# Substitutions in a minibinder against a Thermofilum Roadblock/LAMTOR2 protein

The target was a Roadblock/LAMTOR2 domain-containing protein from Thermofilum.

Target sequence: MSAPEIVEEFVVDADSLREKLMKMGVNSIVIAKNDEIKYKYPRDFNAEELVYKVKTLLYLLGQENQSFFVKPSNEVIFVFRADDALVIFAGDLDEKFEEEYSFVARLFLSEIA

Starting binder: MKKILLKLFKKFAVFFILMEEAKKIRKKGKKGKQRISKTYDGVKVLFAYLNDDGNSVSFNLKKGDKYYRLTFFFNDENNVIRVRLEKLN

A model of the two together, with the target as the first chain:
């Protein structure tokens, strides 16, 4: 007979999720849904250009995976997609965190939906 | 941070299935335990319930000999704003 013990607890909001991603090397975040930018960080970031480049890459490469990494320059880009949404993280990313990036991406989408 | 959710749910899909179910339970507003008795990747969902405050839904889960309670907390727009995992034994 022992009392329940909280073993994990976290807040689901954009600020908390962004802070977690920044600790994992993410410098920029774009979330697009139905061809609209629903979230971007930093605020002065040219998110529209990044979305266009990622969509162009998806078309040209025929990429079918739900998530993937690309390295067009010194930054690494993580792309996660679901039906009508596109989540893009850019920065000094580590590919070993792919599952964590995917989890946070999907949770971020559910928060802003 | 302990990554107990990762150890409990080998596939995050189960977590998101339960989150969507929690949204449905909260939206219906029906009080009382709801028997589910479904198993996902070795995690058995025993039952779920809307907590008395009307703003959270809990799932009682079993994996092996361990029992857990996973709680989703909601705002007024039925969006999840907090998640809590408790060990019961």
């Amino acid at each position: 007979m022992s009392a329940p013990e909280i073993v994990e607890e976290f807040v689901v909001d954009a600020d908390s999720l962004r802070e977690k991603l920044m600790k994992m090397g993410v410098n920029s975040i774009v979330i697009a849904k139905n061809d609209e930018i629903k979230y971007k960080y930093p605020r002065d970031f040219n998110a529209e250009e990044l979305v266009y480049k990622v969509k162009t890459l998806l078309y040209l490469l025929g990429q079918e995976n739900q998530s993937f990494f690309v390295k067009p320059s010194n930054e690494v880009i993580f792309v996660f997609r679901a039906d009508d949404a596109l989540v893009i993280f850019a920065g000094d990313l580590d590919e070993k965190f792919e599952e964590e990036y995917s989890f946070v991406a999907r949770l971020f989408l559910s928060e802003i939906a | 941070m302990k990554k107990i959710l990762l150890k409990l749910f080998k596939k995050f899909a189960v977590f998101f299935i339960l989150m969507e179910e929690a949204k449905k339970i909260r939206k219906k507003g029906k009080k009382g335990k709801q028997r589910i008795s479904k198993t996902y990747d070795g995690v058995k969902v025993l039952f779920a319930y809307l907590n008395d405050d009307g703003n959270s839904v809990s799932f009682n889960l079993k994996k092996g000999d361990k029992y857990y309670r996973l709680t989703f907390f909601f705002n007024d727009e039925n969006n999840v704003i907090r998640v809590r995992l408790e060990k019961l034994n």

Every structure and binding outcome here came from prediction rather than measurement.

## Step 1: F16→Q, M19→Y and L85→R

Per the model, binding after F16→Q, M19→Y and L85→R moved downward, so the starting design remained the incumbent. In binder helix 2, Q16 gave up packing against target F103 and L107, while Y19 settled against target R106 and L107. In binder strand 5, R85 formed salt bridges with target E8 and E100 but approached the positive target K20. The pose also shifted, and no single substitution could be blamed.

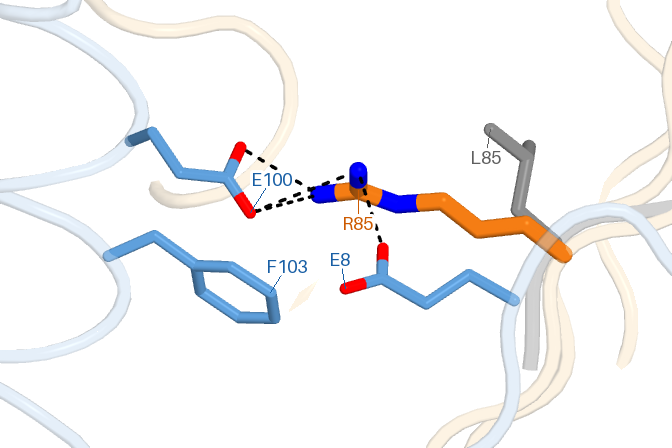
L85→R near target E8, E100 and F103, with the old binder laid onto the new pose (old side chain gray, new orange, target residues blue). The close-ups each come from a single predicted structure, whose polar contacts are dashed; the text goes by what most predictions agree on, which may be fewer bonds.

## Step 2: I4→E

Consider I4→E, which left predicted binding about the same and was not kept. This helix 1 position still touched target V7 and added packing against target E8. Its hydrogen bond to target E8 came from the backbone, which may explain the tolerance.

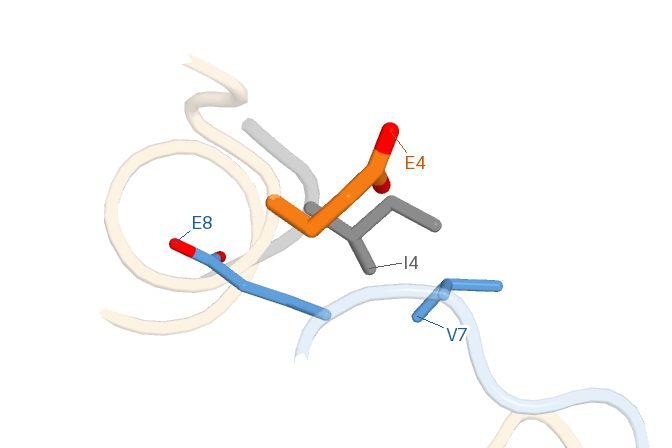
I4→E beside target V7 and E8.

## Step 3: K87→N

Binding was computed for K87→N, which neither helped nor hurt, and the incumbent stayed. Both residues joined binder strand 5 to target E5 through a hydrogen bond between backbones, which did not require lysine's charge.

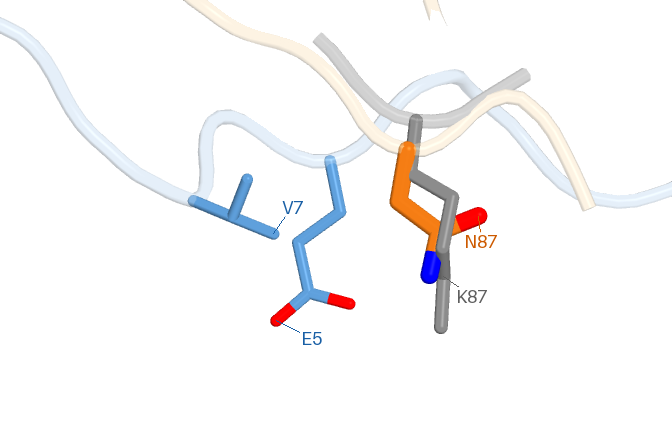
K87→N beside target E5 and V7.

## Step 4: F15→L

In the model, binding after F15→L fell far below the incumbent's. F15 in binder helix 2 had rested against target F103, and the variant could not be placed with confidence. Leucine is hydrophobic too, so the broad aromatic face may have been what mattered.

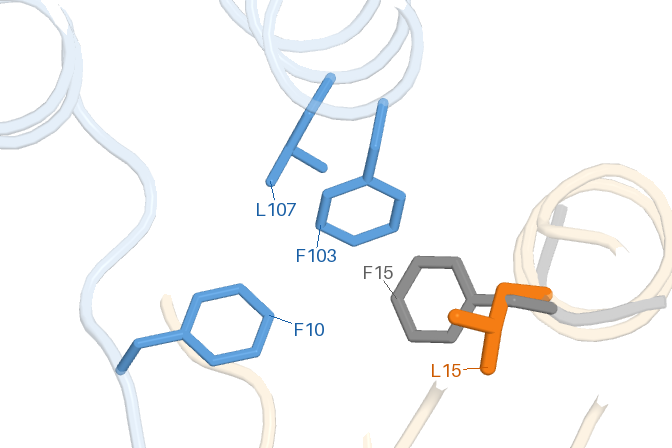
F15→L laid onto the earlier design's pose, with target F10, F103 and L107.

## Step 5: I4→N

Next came I4→N, which made no clear difference to predicted binding. The asparagine kept the backbone hydrogen bond to target E8 and added a bond to the main chain of target V7. An extra hydrogen bond often only replaces one to water, and this one did not displace the incumbent.

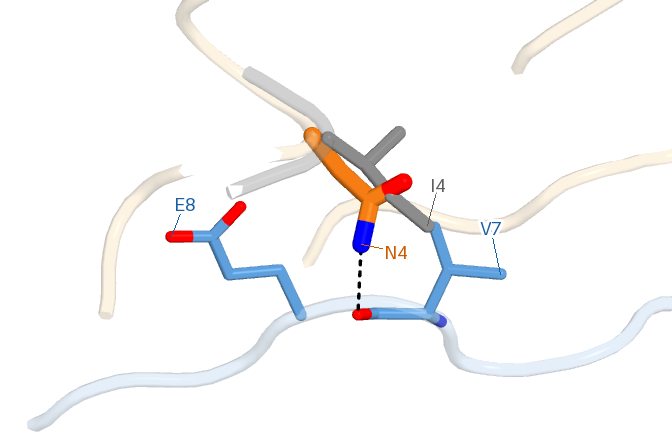
I4→N beside target V7 and E8.

## Step 6: L85→P

Binding was modelled for L85→P, which hurt it severely. Binder L85 had packed against target V7 and paired with the backbones of target V7 and E8. No reliable pose emerged for the variant. Proline lacks an amide hydrogen and restricts the chain, so it probably disrupted the strand pairing.

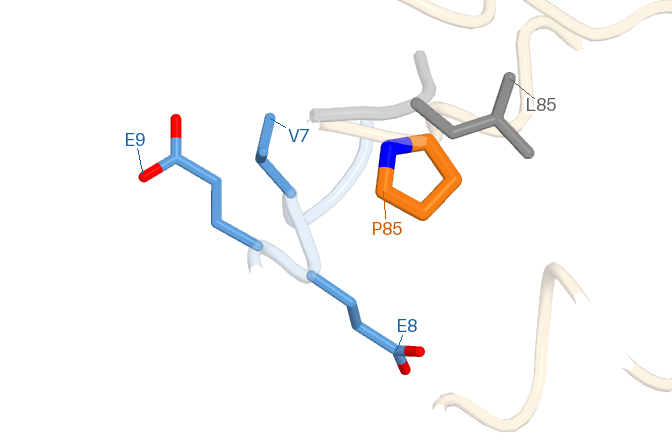
L85→P beside target V7, E8 and E9.

## Step 7: K3→Q, F15→M and K87→Q

Predicted binding after K3→Q, F15→M and K87→Q dropped steeply, leaving the binder's placement uncertain. In the incumbent, K3 formed a salt bridge with target E100, F15 met target F103, and K87 paired with target E5. Step 4 made the lost ring a likely cause, though the other substitutions could have contributed.

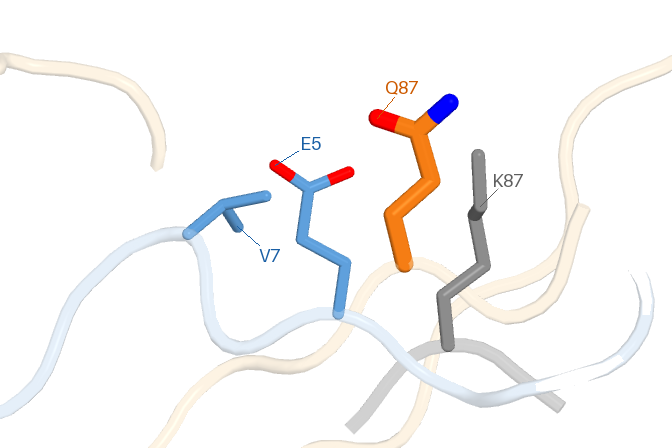
K87→Q beside target E5 and V7.

## Step 8: I4→A

Take I4→A, which left modelled binding essentially unchanged and was set aside. Even alanine touched target V7 and E8 and preserved the backbone hydrogen bond. With charged, polar and small replacements all tolerated, binder position 4 seemed to work mainly through its backbone.

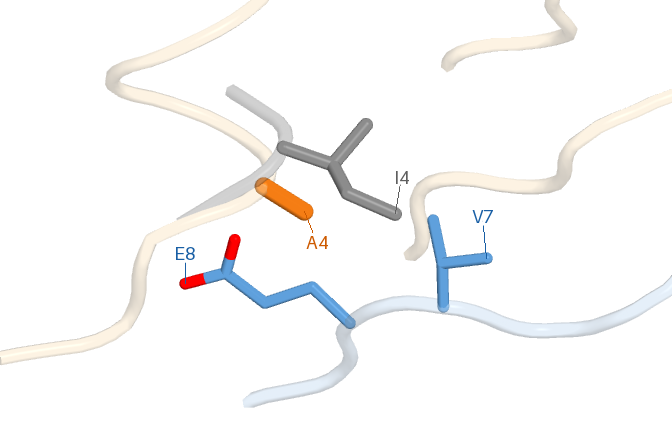
I4→A beside target V7 and E8.

## Step 9: K2→F

Binding was computed for K2→F, which helped, and this variant became the incumbent. In the binder's N-terminal loop, lysine had only grazed target E8. Phenylalanine nestled against target F10, K20, F103 and V104, plausibly burying a largely nonpolar patch between the target's strand and helices. Nearby, binder M1 gained contact with target K20, and the backbone of binder K3 bonded to target E8.

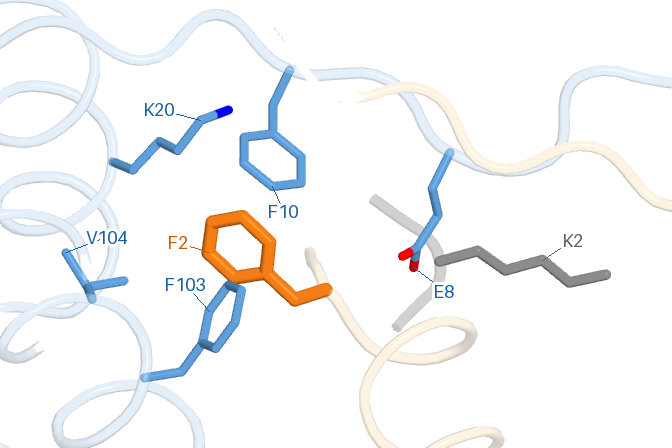
K2→F among target E8, F10, K20, F103 and V104, with the old binder laid onto the new pose.

## Step 10: L5→M

Per the model, binding after L5→M moved neither up nor down, so the incumbent held. This helix 1 position lost its packing against target F10 and F103 but retained its backbone bond to target E8. Binder F2 touched the same two rings, perhaps making that packing dispensable.

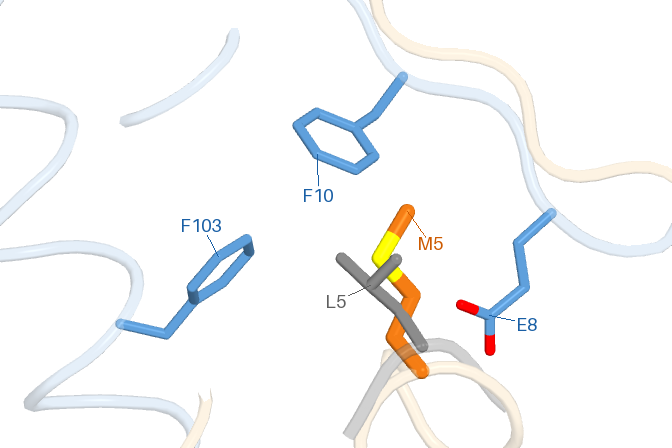
L5→M beside target E8, F10 and F103.

## Step 11: F74→L

Consider F74→L, which had little effect on predicted binding and was not carried forward. Neither residue at this site in binder strand 4 made lasting contact with the target. A salt bridge appeared between binder R82 and target E9, without evident benefit.

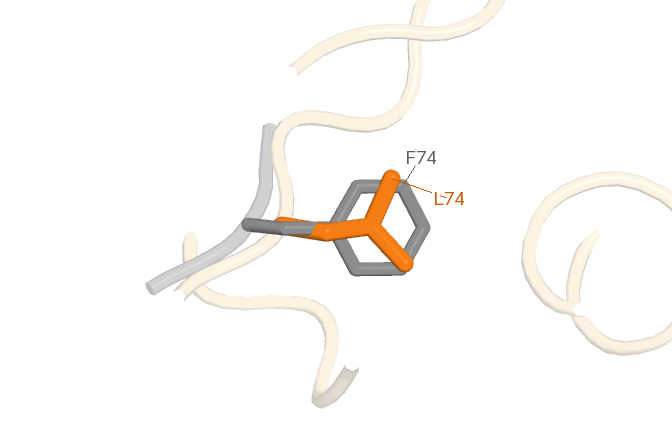
F74→L, with no target residue close enough to be drawn.

## Step 12: I4→E, L5→I and N79→K

Binding was modelled for I4→E, L5→I and N79→K, which together helped, and all three joined the incumbent. Binder E4 preserved its position's contacts, while I5 kept target F103 but let go of target F10. In a binder loop, N79 had made no stable contact, whereas K79 reached target E111 with a salt bridge and a hydrogen bond to its backbone.

The backbone of binder F2 also gained a bond to target E8. The new charge pair was a plausible source of the gain, but N79→K was never tested alone.

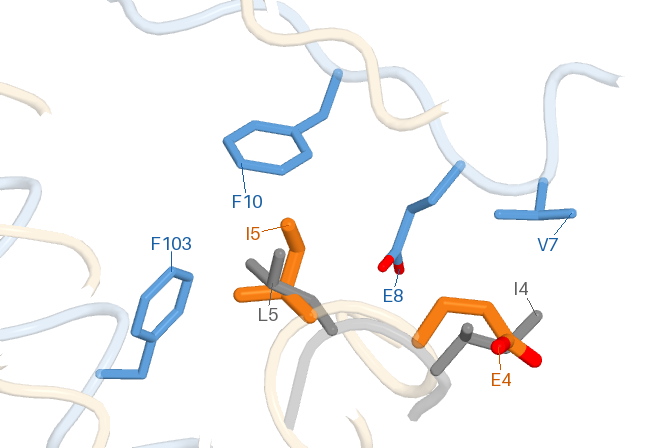
L5→I and I4→E beside target V7, E8, F10 and F103.

## Step 13: F2→V, F16→Y and K87→E

Relative to the incumbent, predicted binding after F2→V, F16→Y and K87→E fell sharply. The smaller binder V2 touched target F10, E100 and F103 but no longer reached target K20 or V104. Binder Y16 kept its packing and added hydrogen bonds to the backbones of target F103 and L107. Binder E87 lost contact with target V7 and put a negative charge beside an acidic target strand. Poorer filling at position 2 was a reasonable suspect, though the effects could not be separated.

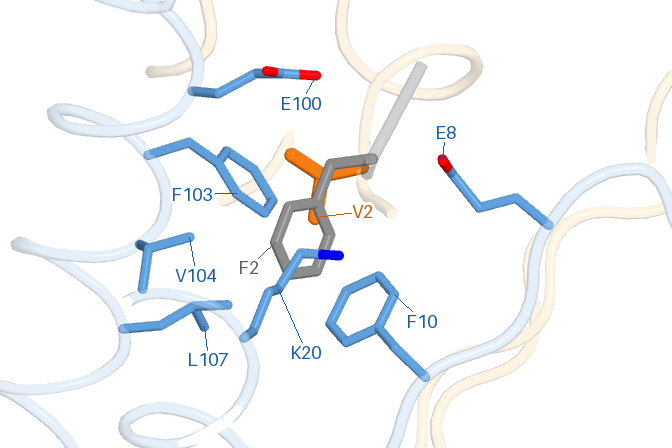
F2→V among target E8, F10, K20, E100, F103, V104 and L107.

## Step 14: A13→E

Next came A13→E, which improved predicted binding and entered the incumbent. In binder helix 2, both alanine and glutamate only brushed target R106, so direct contacts did not explain the gain. Further away, binder M19 gained packing against target E111 and binder K23 formed a salt bridge with it. Binder E20 also drew close to that acid, and binder K79 lost its bond to that residue's backbone.

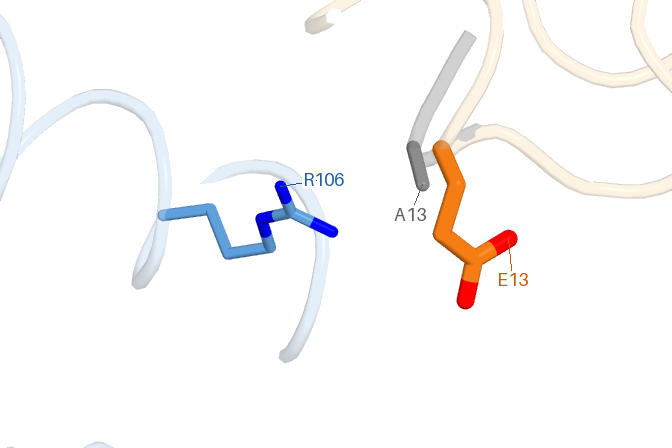
A13→E near target R106.

## Step 15: L85→I

Binding was computed for L85→I, which neither helped nor hurt, so leucine stayed. Isoleucine retained both the packing against target V7 and the backbone pairing with target V7 and E8. As a nonpolar residue well suited to strands, it apparently did the same job.

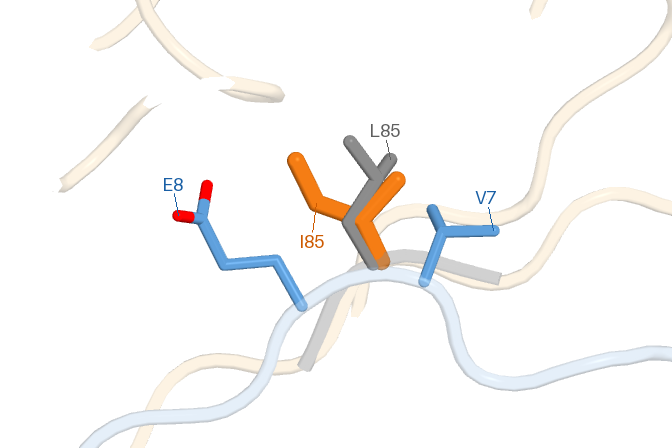
L85→I beside target V7 and E8.

## Step 16: F12→Y

In the model, binding after F12→Y stayed level, and the substitution was dropped. Either ring in binder helix 2 lay against target E99, S102 and F103, and the added hydroxyl found no hydrogen-bond partner on the target.

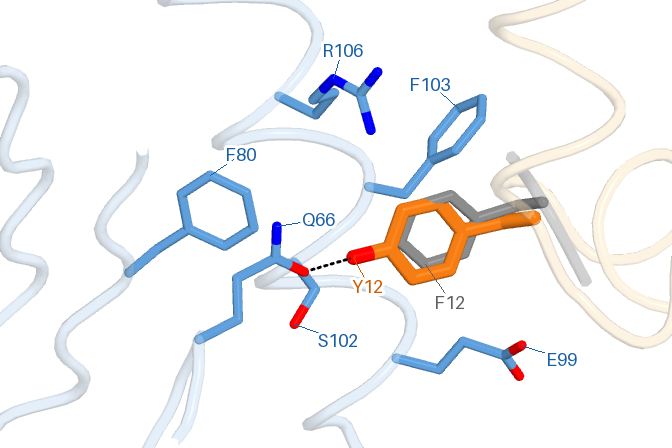
F12→Y among target Q66, F80, E99, S102, F103 and R106.

## Step 17: E20→D

Take E20→D, which did not appreciably change predicted binding and was not kept. The shorter acid in binder helix 2 no longer sat close to target E111, suggesting that any repulsion there had cost little.

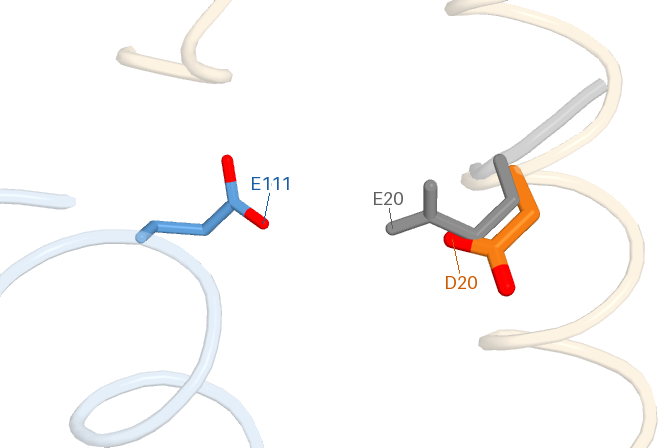
E20→D near target E111.

## Step 18: R82→E, R84→K and L85→P

Binding was modelled for R82→E, R84→K and L85→P, which hurt it greatly and left no trustworthy pose. Both arginines in binder strand 5 had formed salt bridges with target E9, so reversing one charge could have been costly. However, L85→P alone had produced a similar collapse, so the arginines' importance remained unresolved.

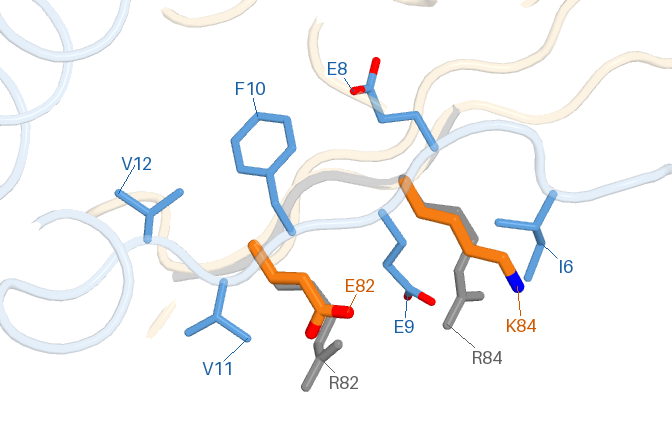
R82→E and R84→K laid onto the earlier design's pose, with target I6, E8, E9, F10, V11 and V12.

## The final design and what the predictions favored

The best design carried K2→F, I4→E, L5→I, A13→E and N79→K, and its predicted binding ranked far above the start's, with a confidently modelled interface.

Final binder: MFKEILKLFKKFEVFFILMEEAKKIRKKGKKGKQRISKTYDGVKVLFAYLNDDGNSVSFNLKKGDKYYRLTFFFNDENKVIRVRLEKLN

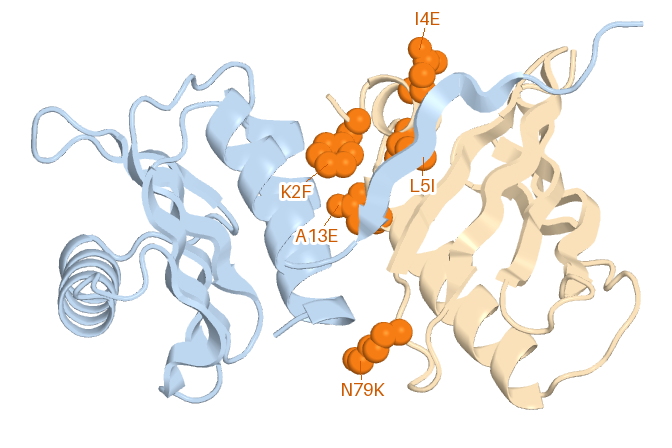
The final complex, with the target pale blue, the binder pale orange and the side chains that differ from the start as orange spheres.

The predictions favored a binder strand, residues 81 to 87, paired along target E5 to V12. Leucine or isoleucine suited binder position 85, while arginines at 82 and 84 faced target E9.

They also favored aromatic rings around target F103. The clearest cases were binder F2, which also reached target F10, K20 and V104, and binder F15. Position 12 accepted phenylalanine or tyrosine, and F16 was replaced only alongside other substitutions. Binder positions 4 and 5 tolerated the side chains tried while their backbones held target E8. Lysines near target E111 accompanied the later gains, and glutamate was preferred to alanine at binder position 13 for unclear reasons.

The changes to avoid, according to the predictions, were proline in the pairing strand, loss of the ring at binder position 15 and, less certainly, a small side chain at position 2 or a charged one at position 85.